Engineer: The target is mitochondrial glutaredoxin-2 from Ostreidae: MFRKNILSLKEFVMGLSSSRVPATLNHPQAKYVQQAVAQNCVVIFSKTTCPFCVQTKEIFRNLGVPYEAVELNNHPNGQDIQNYLGEVTKAKTVPRVFINGACIGGASDTKTLHKSGRLLELVSKCHNPQIEQVRS

The starting nanobody, numbered sequentially along its chain, is: QVQLQESGGGLVQSGGSLRLSCAASRNISAFPWFGWYRQAPGNQRELVASIAKDGNIHYVDSVKGRFTISRDIAENTVYLQMNSLNPEDTAVYYCKGLLFEGNRAVHYWGKGTQVTVSS

Modelled complex:
């Protein structure tokens, strides 16, 4: 099932350049990344030693917004995950931040959205994870 | 169950002031974000002002310098101070709160309060 057009192209272009994780990629880590960003409103692909990752987590923590951090330097498949993120988001740097399944960028993008008041507007559009609910 | 209740609307002359209140049935310090929206007849509901848990504030251009959003945790209330009102500010004003229940973002809306600005 492809969800490429859950958000209209115009809605993505209005506020930021972002890409959703494609469901059809055969990269070894595609399913892992797809599940992580589908199951959590905010996902931060991170390294525990990265100051920009710490700053980004601090923004969400101070806002009271839960996030799932995937610490690539401690993850057994971390390099493969990072390579995949580079392919689909056009940057391999950490942090790589996803809200509601769409990449918003890195630390500077997160700060910019926060200062403009747009960060929490994006968070407010997160849906309940539809992990195991296949009936109405 | 969370409830939001707006109050403070009414009829006011152009140039006047009103202070809207949004009382919450749950501790407002738990909410990452509150927003005031307004809806004029025939229009879509639009954001006017917002305040984040960490104090970050946003206003739309049409109200900057005239409206002030604030909160009082002890009174469990979010406020919108509206100064220098003009007839184009006439609308139903709604409070919206964002909360997380686990990983699920949940939106709570008040029922609205009418603001009418006469010329």
């Amino acid at each position: 099932m492809f969800r490429k057009n859950i958000l209209s192209l115009k809605e993505f272009v209005m506020g930021l350049s972002s890409s959703r994780v494609p469901a059809t990629l055969n990269h070894p880590q595609a399913k892992y990344v797809q599940q992580a960003v589908a199951q959590n409103c905010v996902v931060i692909f991170s390294k525990t030693t990265c100051p920009f990752c710490v700053q980004t987590k601090e923004i969400f923590r101070n806002l009271g917004v839960p996030y799932e951090a995937v610490e690539l330097n401690n993850h057994p498949n971390g390099q493969d995950i990072q390579n995949y993120l580079g392919e689909v988001t056009k940057a391999k740097t950490v942090p790589r931040v996803f809200i509601n399944g769409a990449c918003i960028g890195g630390a500077s993008d997160t700060k910019t959205l926060h200062k403009s008041g747009r960060l929490l507007e994006l968070v407010s559009k997160c849906h309940n994870p539809q992990i195991e609910q296949v009936r109405s | 169950q969370v409830q939001l209740q707006e109050s403070g609307g009414g009829l006011v002359q152009s140039g006047g002031s009103l202070r809207l209140s949004c009382a919450a049935s749950r501790n407002i310090s738990a909410f990452p974000w509150f927003g005031w929206y307004r809806q004029a007849p025939g229009n879509q509901r639009e954001l006017v002002a917002s305040i984040a848990k960490d104090g970050n504030i946003h206003y739309v251009d049409s109200v900057k310098g005239r409206f002030t959003i604030s909160r009082d945790i002890a009174e469990n209330t979010v406020y919108l101070q509206m100064n220098s009102l003009n007839p184009e500010d006439t609308a139903v004003y709604y409070c919206k709160g964002l909360l997380f229940e686990g990983n699920r973002a949940v939106h709570y809306w008040g029922k609205g309060t009418q603001v009418t600005v006469s010329s």

Analyst: All structures and binding outcomes here are computed predictions, not laboratory measurements.

Engineer: What do the nanobody replacements N56L, N103Q and V106Y do?

Analyst: They are expected to help greatly, and become the running best. In CDR2, N56 only grazes the target, whereas L56 packs against target H114 and K115, plausibly suiting their nonpolar portions. In CDR3, the longer Q103 trades a hydrogen bond to target N40 for packing there and a bond to the C41 backbone. Y106 newly brushes target N128. The pose also shifts, bringing binder R104 onto target H127 and binder A105 onto S124, so no single replacement earns the credit.

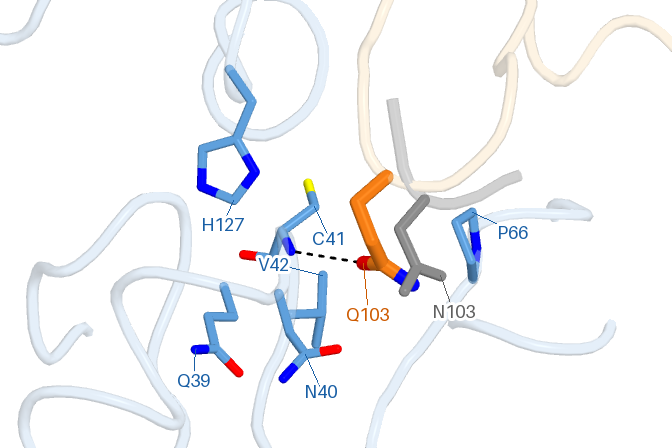
N103Q near target N40 and C41, with the old side chain gray, the new one orange and target residues blue. These views use one predicted model apiece and draw its polar contacts as dashes; only those that persist from model to model count as bonds in the text.

Engineer: What about adding K53Y and Q103L?

Analyst: That pair is predicted to be very damaging, leaving no reliable pose. K53 lies against target L63, and Q103 bonds to the target's C41 backbone. Leucine's side chain cannot make that bond, which may contribute.

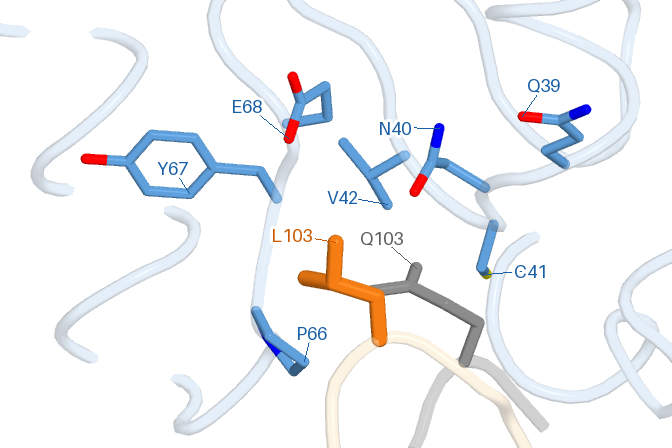
Q103L beside target N40, C41 and P66.

Engineer: And H58I with H107L?

Analyst: This candidate is predicted to be advantageous, and both replacements join the running best. I58 skims target S116 and G117, where histidine had no steady contact. L107 gives up histidine's packing and backbone hydrogen bond at target S124, retaining a faint touch, and binder A105 loses a bond to target N128. These contacts don't explain the gain.

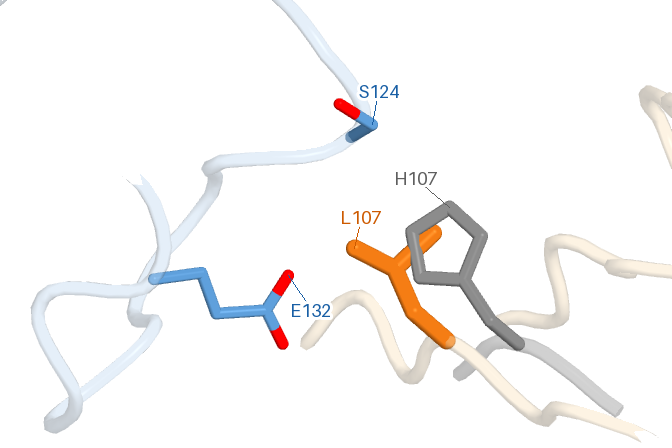
H107L with target S124 and E132.

Engineer: How do D54S and F100Y fare?

Analyst: They are expected to hurt badly, and no dependable pose emerges. D54 packs against target N62 and L63 and hydrogen-bonds to H114, which the shorter serine may not reach. F100 rests on target C41, V65, P66 and V123, a hydrophobic patch that might resist a hydroxyl.

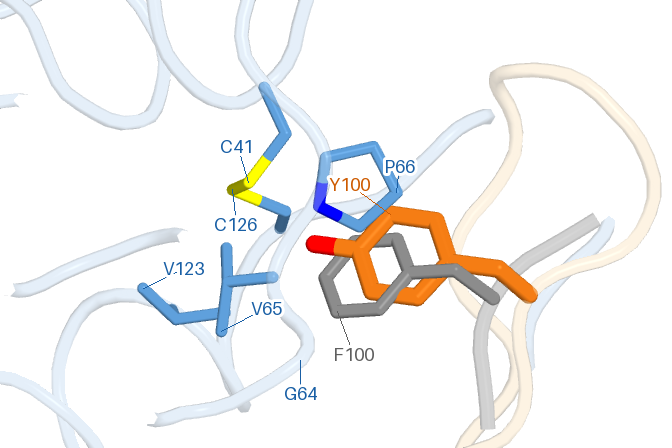
F100Y among target C41, V65, P66 and V123.

Engineer: Suppose F100Y comes with A105Q instead?

Analyst: The prediction is again strongly harmful, with the pose uncertain. A105 fits against target S124 and C126, bonding backbone to backbone with C126. Glutamine could crowd that close approach, though the tyrosine may be responsible.

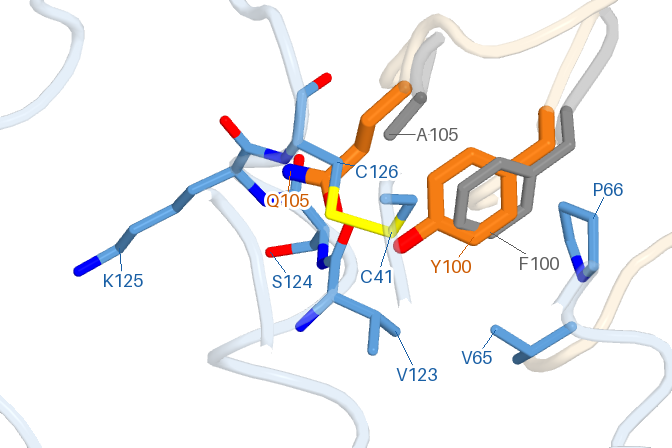
F100Y and A105Q laid onto the earlier design's pose, near target V65, V123 and C126.

Engineer: What happens with I58K, Q103N and L107D?

Analyst: Together they are predicted to be highly damaging, despite new hydrogen bonds. K58 bonds to the target's S116 backbone, and N103 bonds to target Q39 and N40 instead of C41. But D107 has no steady contact, binder R104 leaves target H127, and binder A105 loses its backbone bond to target C126. Those losses perhaps outweigh the gains.

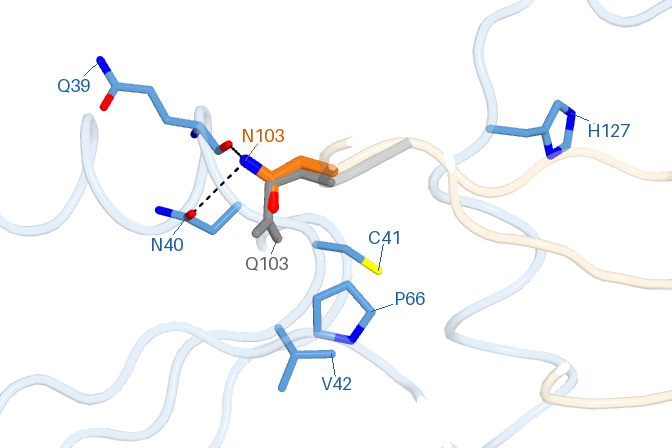
Q103N near target Q39, N40 and C41.

Engineer: How about W33F and L107W?

Analyst: They are predicted to be tolerated, with no real gain, so the running best stands. F33 packs against target L120 as tryptophan does, suggesting either ring serves. W107 rests on target I131 rather than brushing S124. Binder A105 regains its bond to target N128, while binder R104 loses its bond to H127.

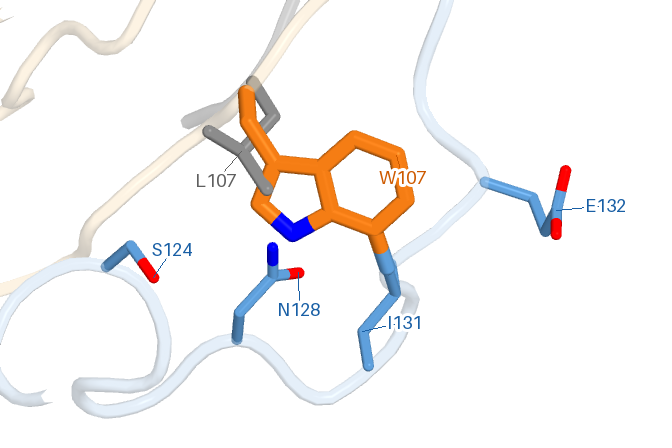
L107W with target S124, N128 and I131.

Engineer: What of L98D, F100P and G102R?

Analyst: Expect these to hurt severely, as the model finds no convincing pose. Aspartate puts a charge where L98 meets target S124, proline removes F100's ring from the hydrophobic patch, and arginine adds bulk where G102 grazes target P66. Any of these could matter.

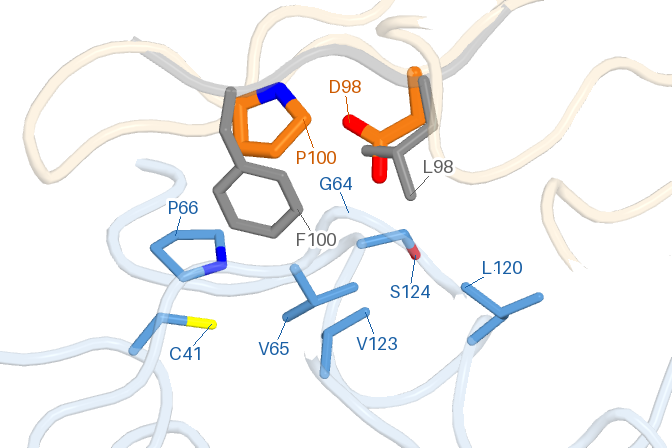
F100P and L98D laid onto the earlier design's pose, near target V65, P66 and S124.

Engineer: And A52L, L98Q and L107R?

Analyst: This set is predicted to be very harmful and yields no trustworthy pose. A52 lightly touches target L63 and L120, possibly leaving little room for leucine. The other replacements put polar side chains where the binder's leucines meet target S124.

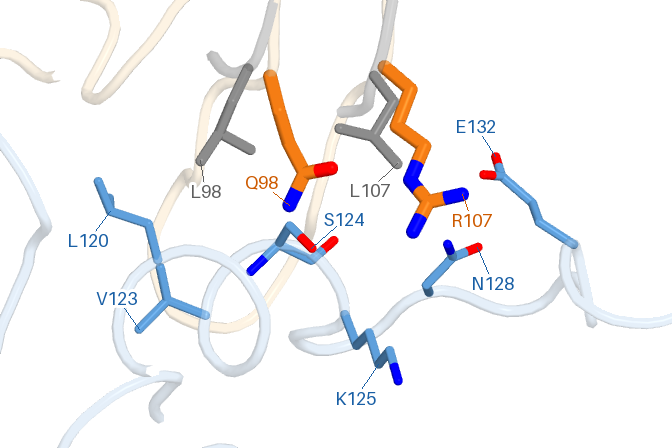
L107R and L98Q laid onto the earlier design's pose, around target S124.

Engineer: What if the candidate carries K53Y, I58T and F100R?

Analyst: It is expected to hurt considerably, with its placement unresolved. Arginine brings a charge to F100's hydrophobic patch, a plausible mismatch. However, K53's contact with target L63 and I58's light touch on S116 and G117 are also at stake.

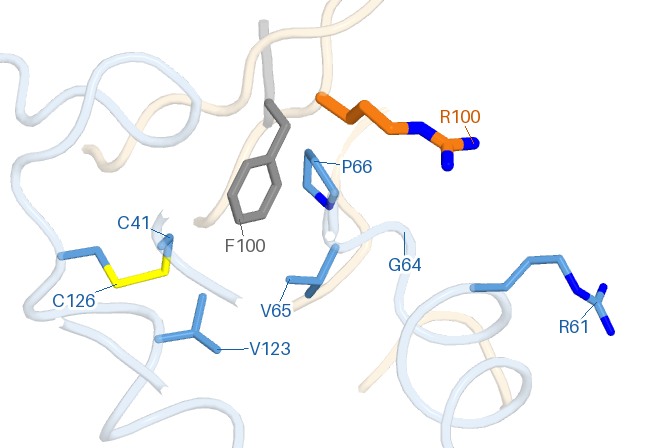
F100R near target C41, V65, P66 and V123.

Engineer: How does I58V with F100P and R104E compare?

Analyst: It is predicted to be severely damaging, again without a credible pose. Valine merely trims a marginal contact, but proline removes the aromatic ring. Glutamate reverses the charge of R104 and cannot donate its hydrogen bond to the target's H127 backbone.

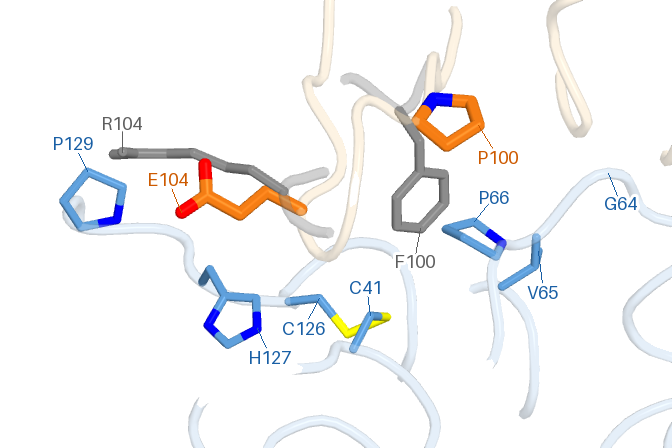
F100P and R104E laid onto the earlier design's pose, near target P66, H127 and P129.

Engineer: What do P32D and L98Y do?

Analyst: They are predicted to do substantial harm, and the pose is unreliable. P32, in CDR1, sits against target V65, a poor partner for aspartate's charge. Tyrosine may be too large where L98 meets target S124.

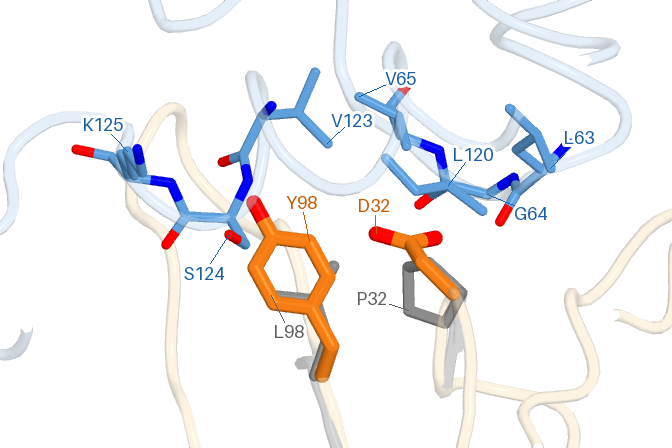
L98Y and P32D laid onto the earlier design's pose, near target V65 and S124.

Engineer: And P32L alongside L98Y?

Analyst: This too is expected to hurt greatly, with no settled pose. Keeping position 32 nonpolar beside target V65 doesn't rescue the pair, so charge alone seems an insufficient explanation. Losing proline's rigidity or enlarging position 98 could account for both results.

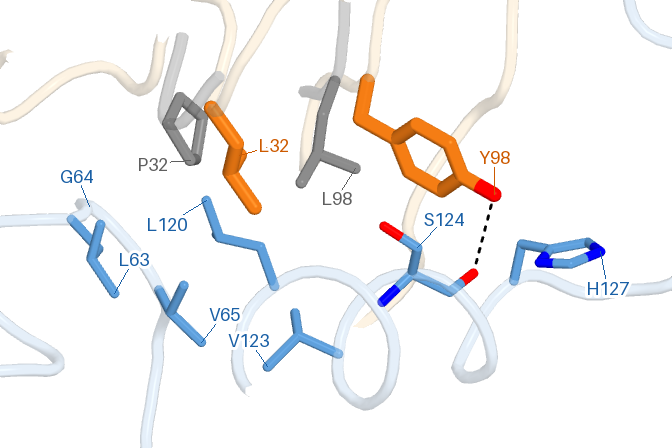
P32L and L98Y near target V65, L120 and S124.

Engineer: What about P32L, K53L and D54V?

Analyst: A strongly harmful result is predicted, with no clear placement. These residues normally meet target V65, L63 and N62, but adding leucines and valine doesn't ensure a fit. Valine also cannot reproduce D54's hydrogen bond to target H114.

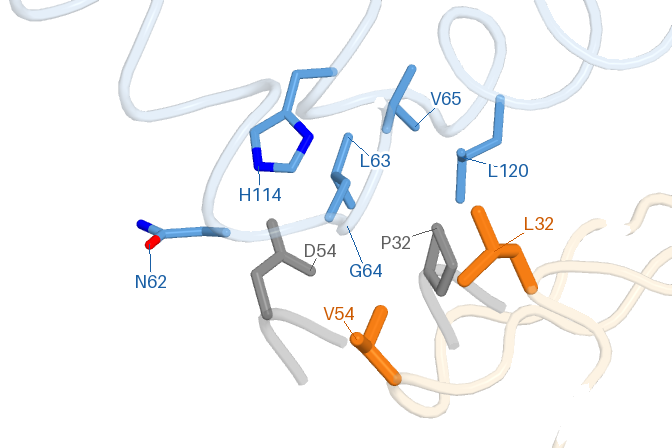
P32L and D54V near target L63, V65 and H114.

Engineer: How do L56T and A105W fare?

Analyst: They are predicted to be very damaging, leaving the pose in doubt. Threonine offers less surface than L56 for target H114 and K115. Tryptophan, like glutamine, may overfill A105's space beside target C126.

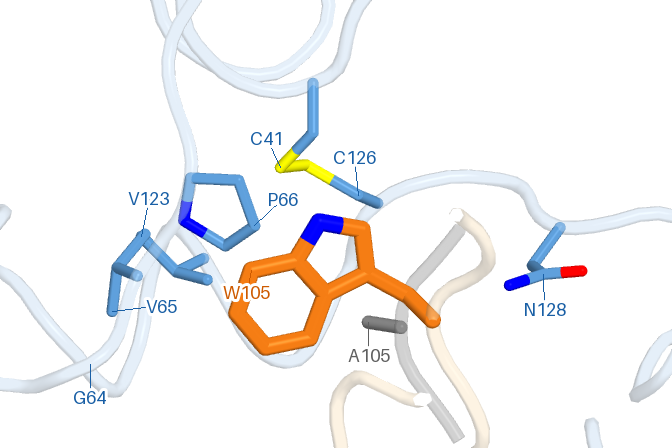
A105W near target V123, C126 and N128.

Engineer: And D54H with F100Y?

Analyst: The pair is expected to hurt badly, and gives no dependable pose. Histidine removes the carboxylate facing target H114, while tyrosine again adds a hydroxyl at the hydrophobic patch. F100Y recurs in poor candidates but never appears alone, so its role remains an inference.

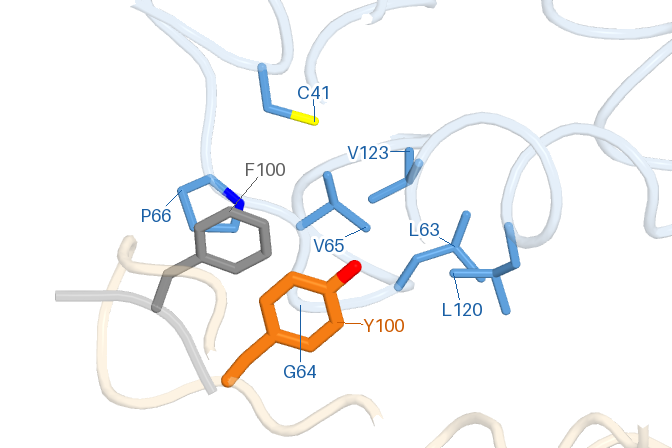
F100Y among target C41, V65, P66 and V123.

Engineer: Which design comes out best overall?

Analyst: The one carrying N56L, H58I, N103Q, V106Y and H107L, which has a confidently modelled interface and is predicted to bind far better than the start: QVQLQESGGGLVQSGGSLRLSCAASRNISAFPWFGWYRQAPGNQRELVASIAKDGLIIYVDSVKGRFTISRDIAENTVYLQMNSLNPEDTAVYYCKGLLFEGQRAYLYWGKGTQVTVSS

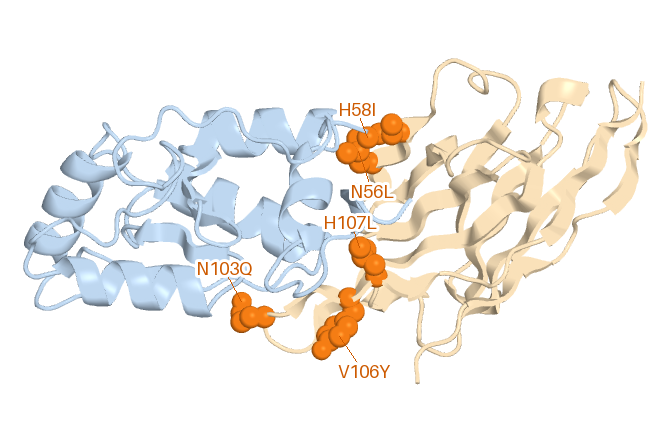
The whole final complex, with the target pale blue, the binder pale orange and side chains differing from the start as orange spheres.

Engineer: What does this target want from a binder?

Analyst: The predictions favor phenylalanine at binder position 100 on the target's C41, V65, P66 and V123 patch. Around it they favor proline at 32 against V65, an aromatic at 33 against L120, lysine at 53 against L63, and leucines at 56 and 98 against H114/K115 and S124.

The favored hydrogen bonds run from binder D54 to target H114, Q103 to the C41 backbone, R104 to the H127 backbone, and the backbone of a small A105 to C126. Position 107 accepts leucine or tryptophan.

The predictions disfavor candidates that replace P32, K53, D54, L98 or F100, enlarge A105, or put a charge at 107. Since replacements always come in groups, each individual preference remains tentative.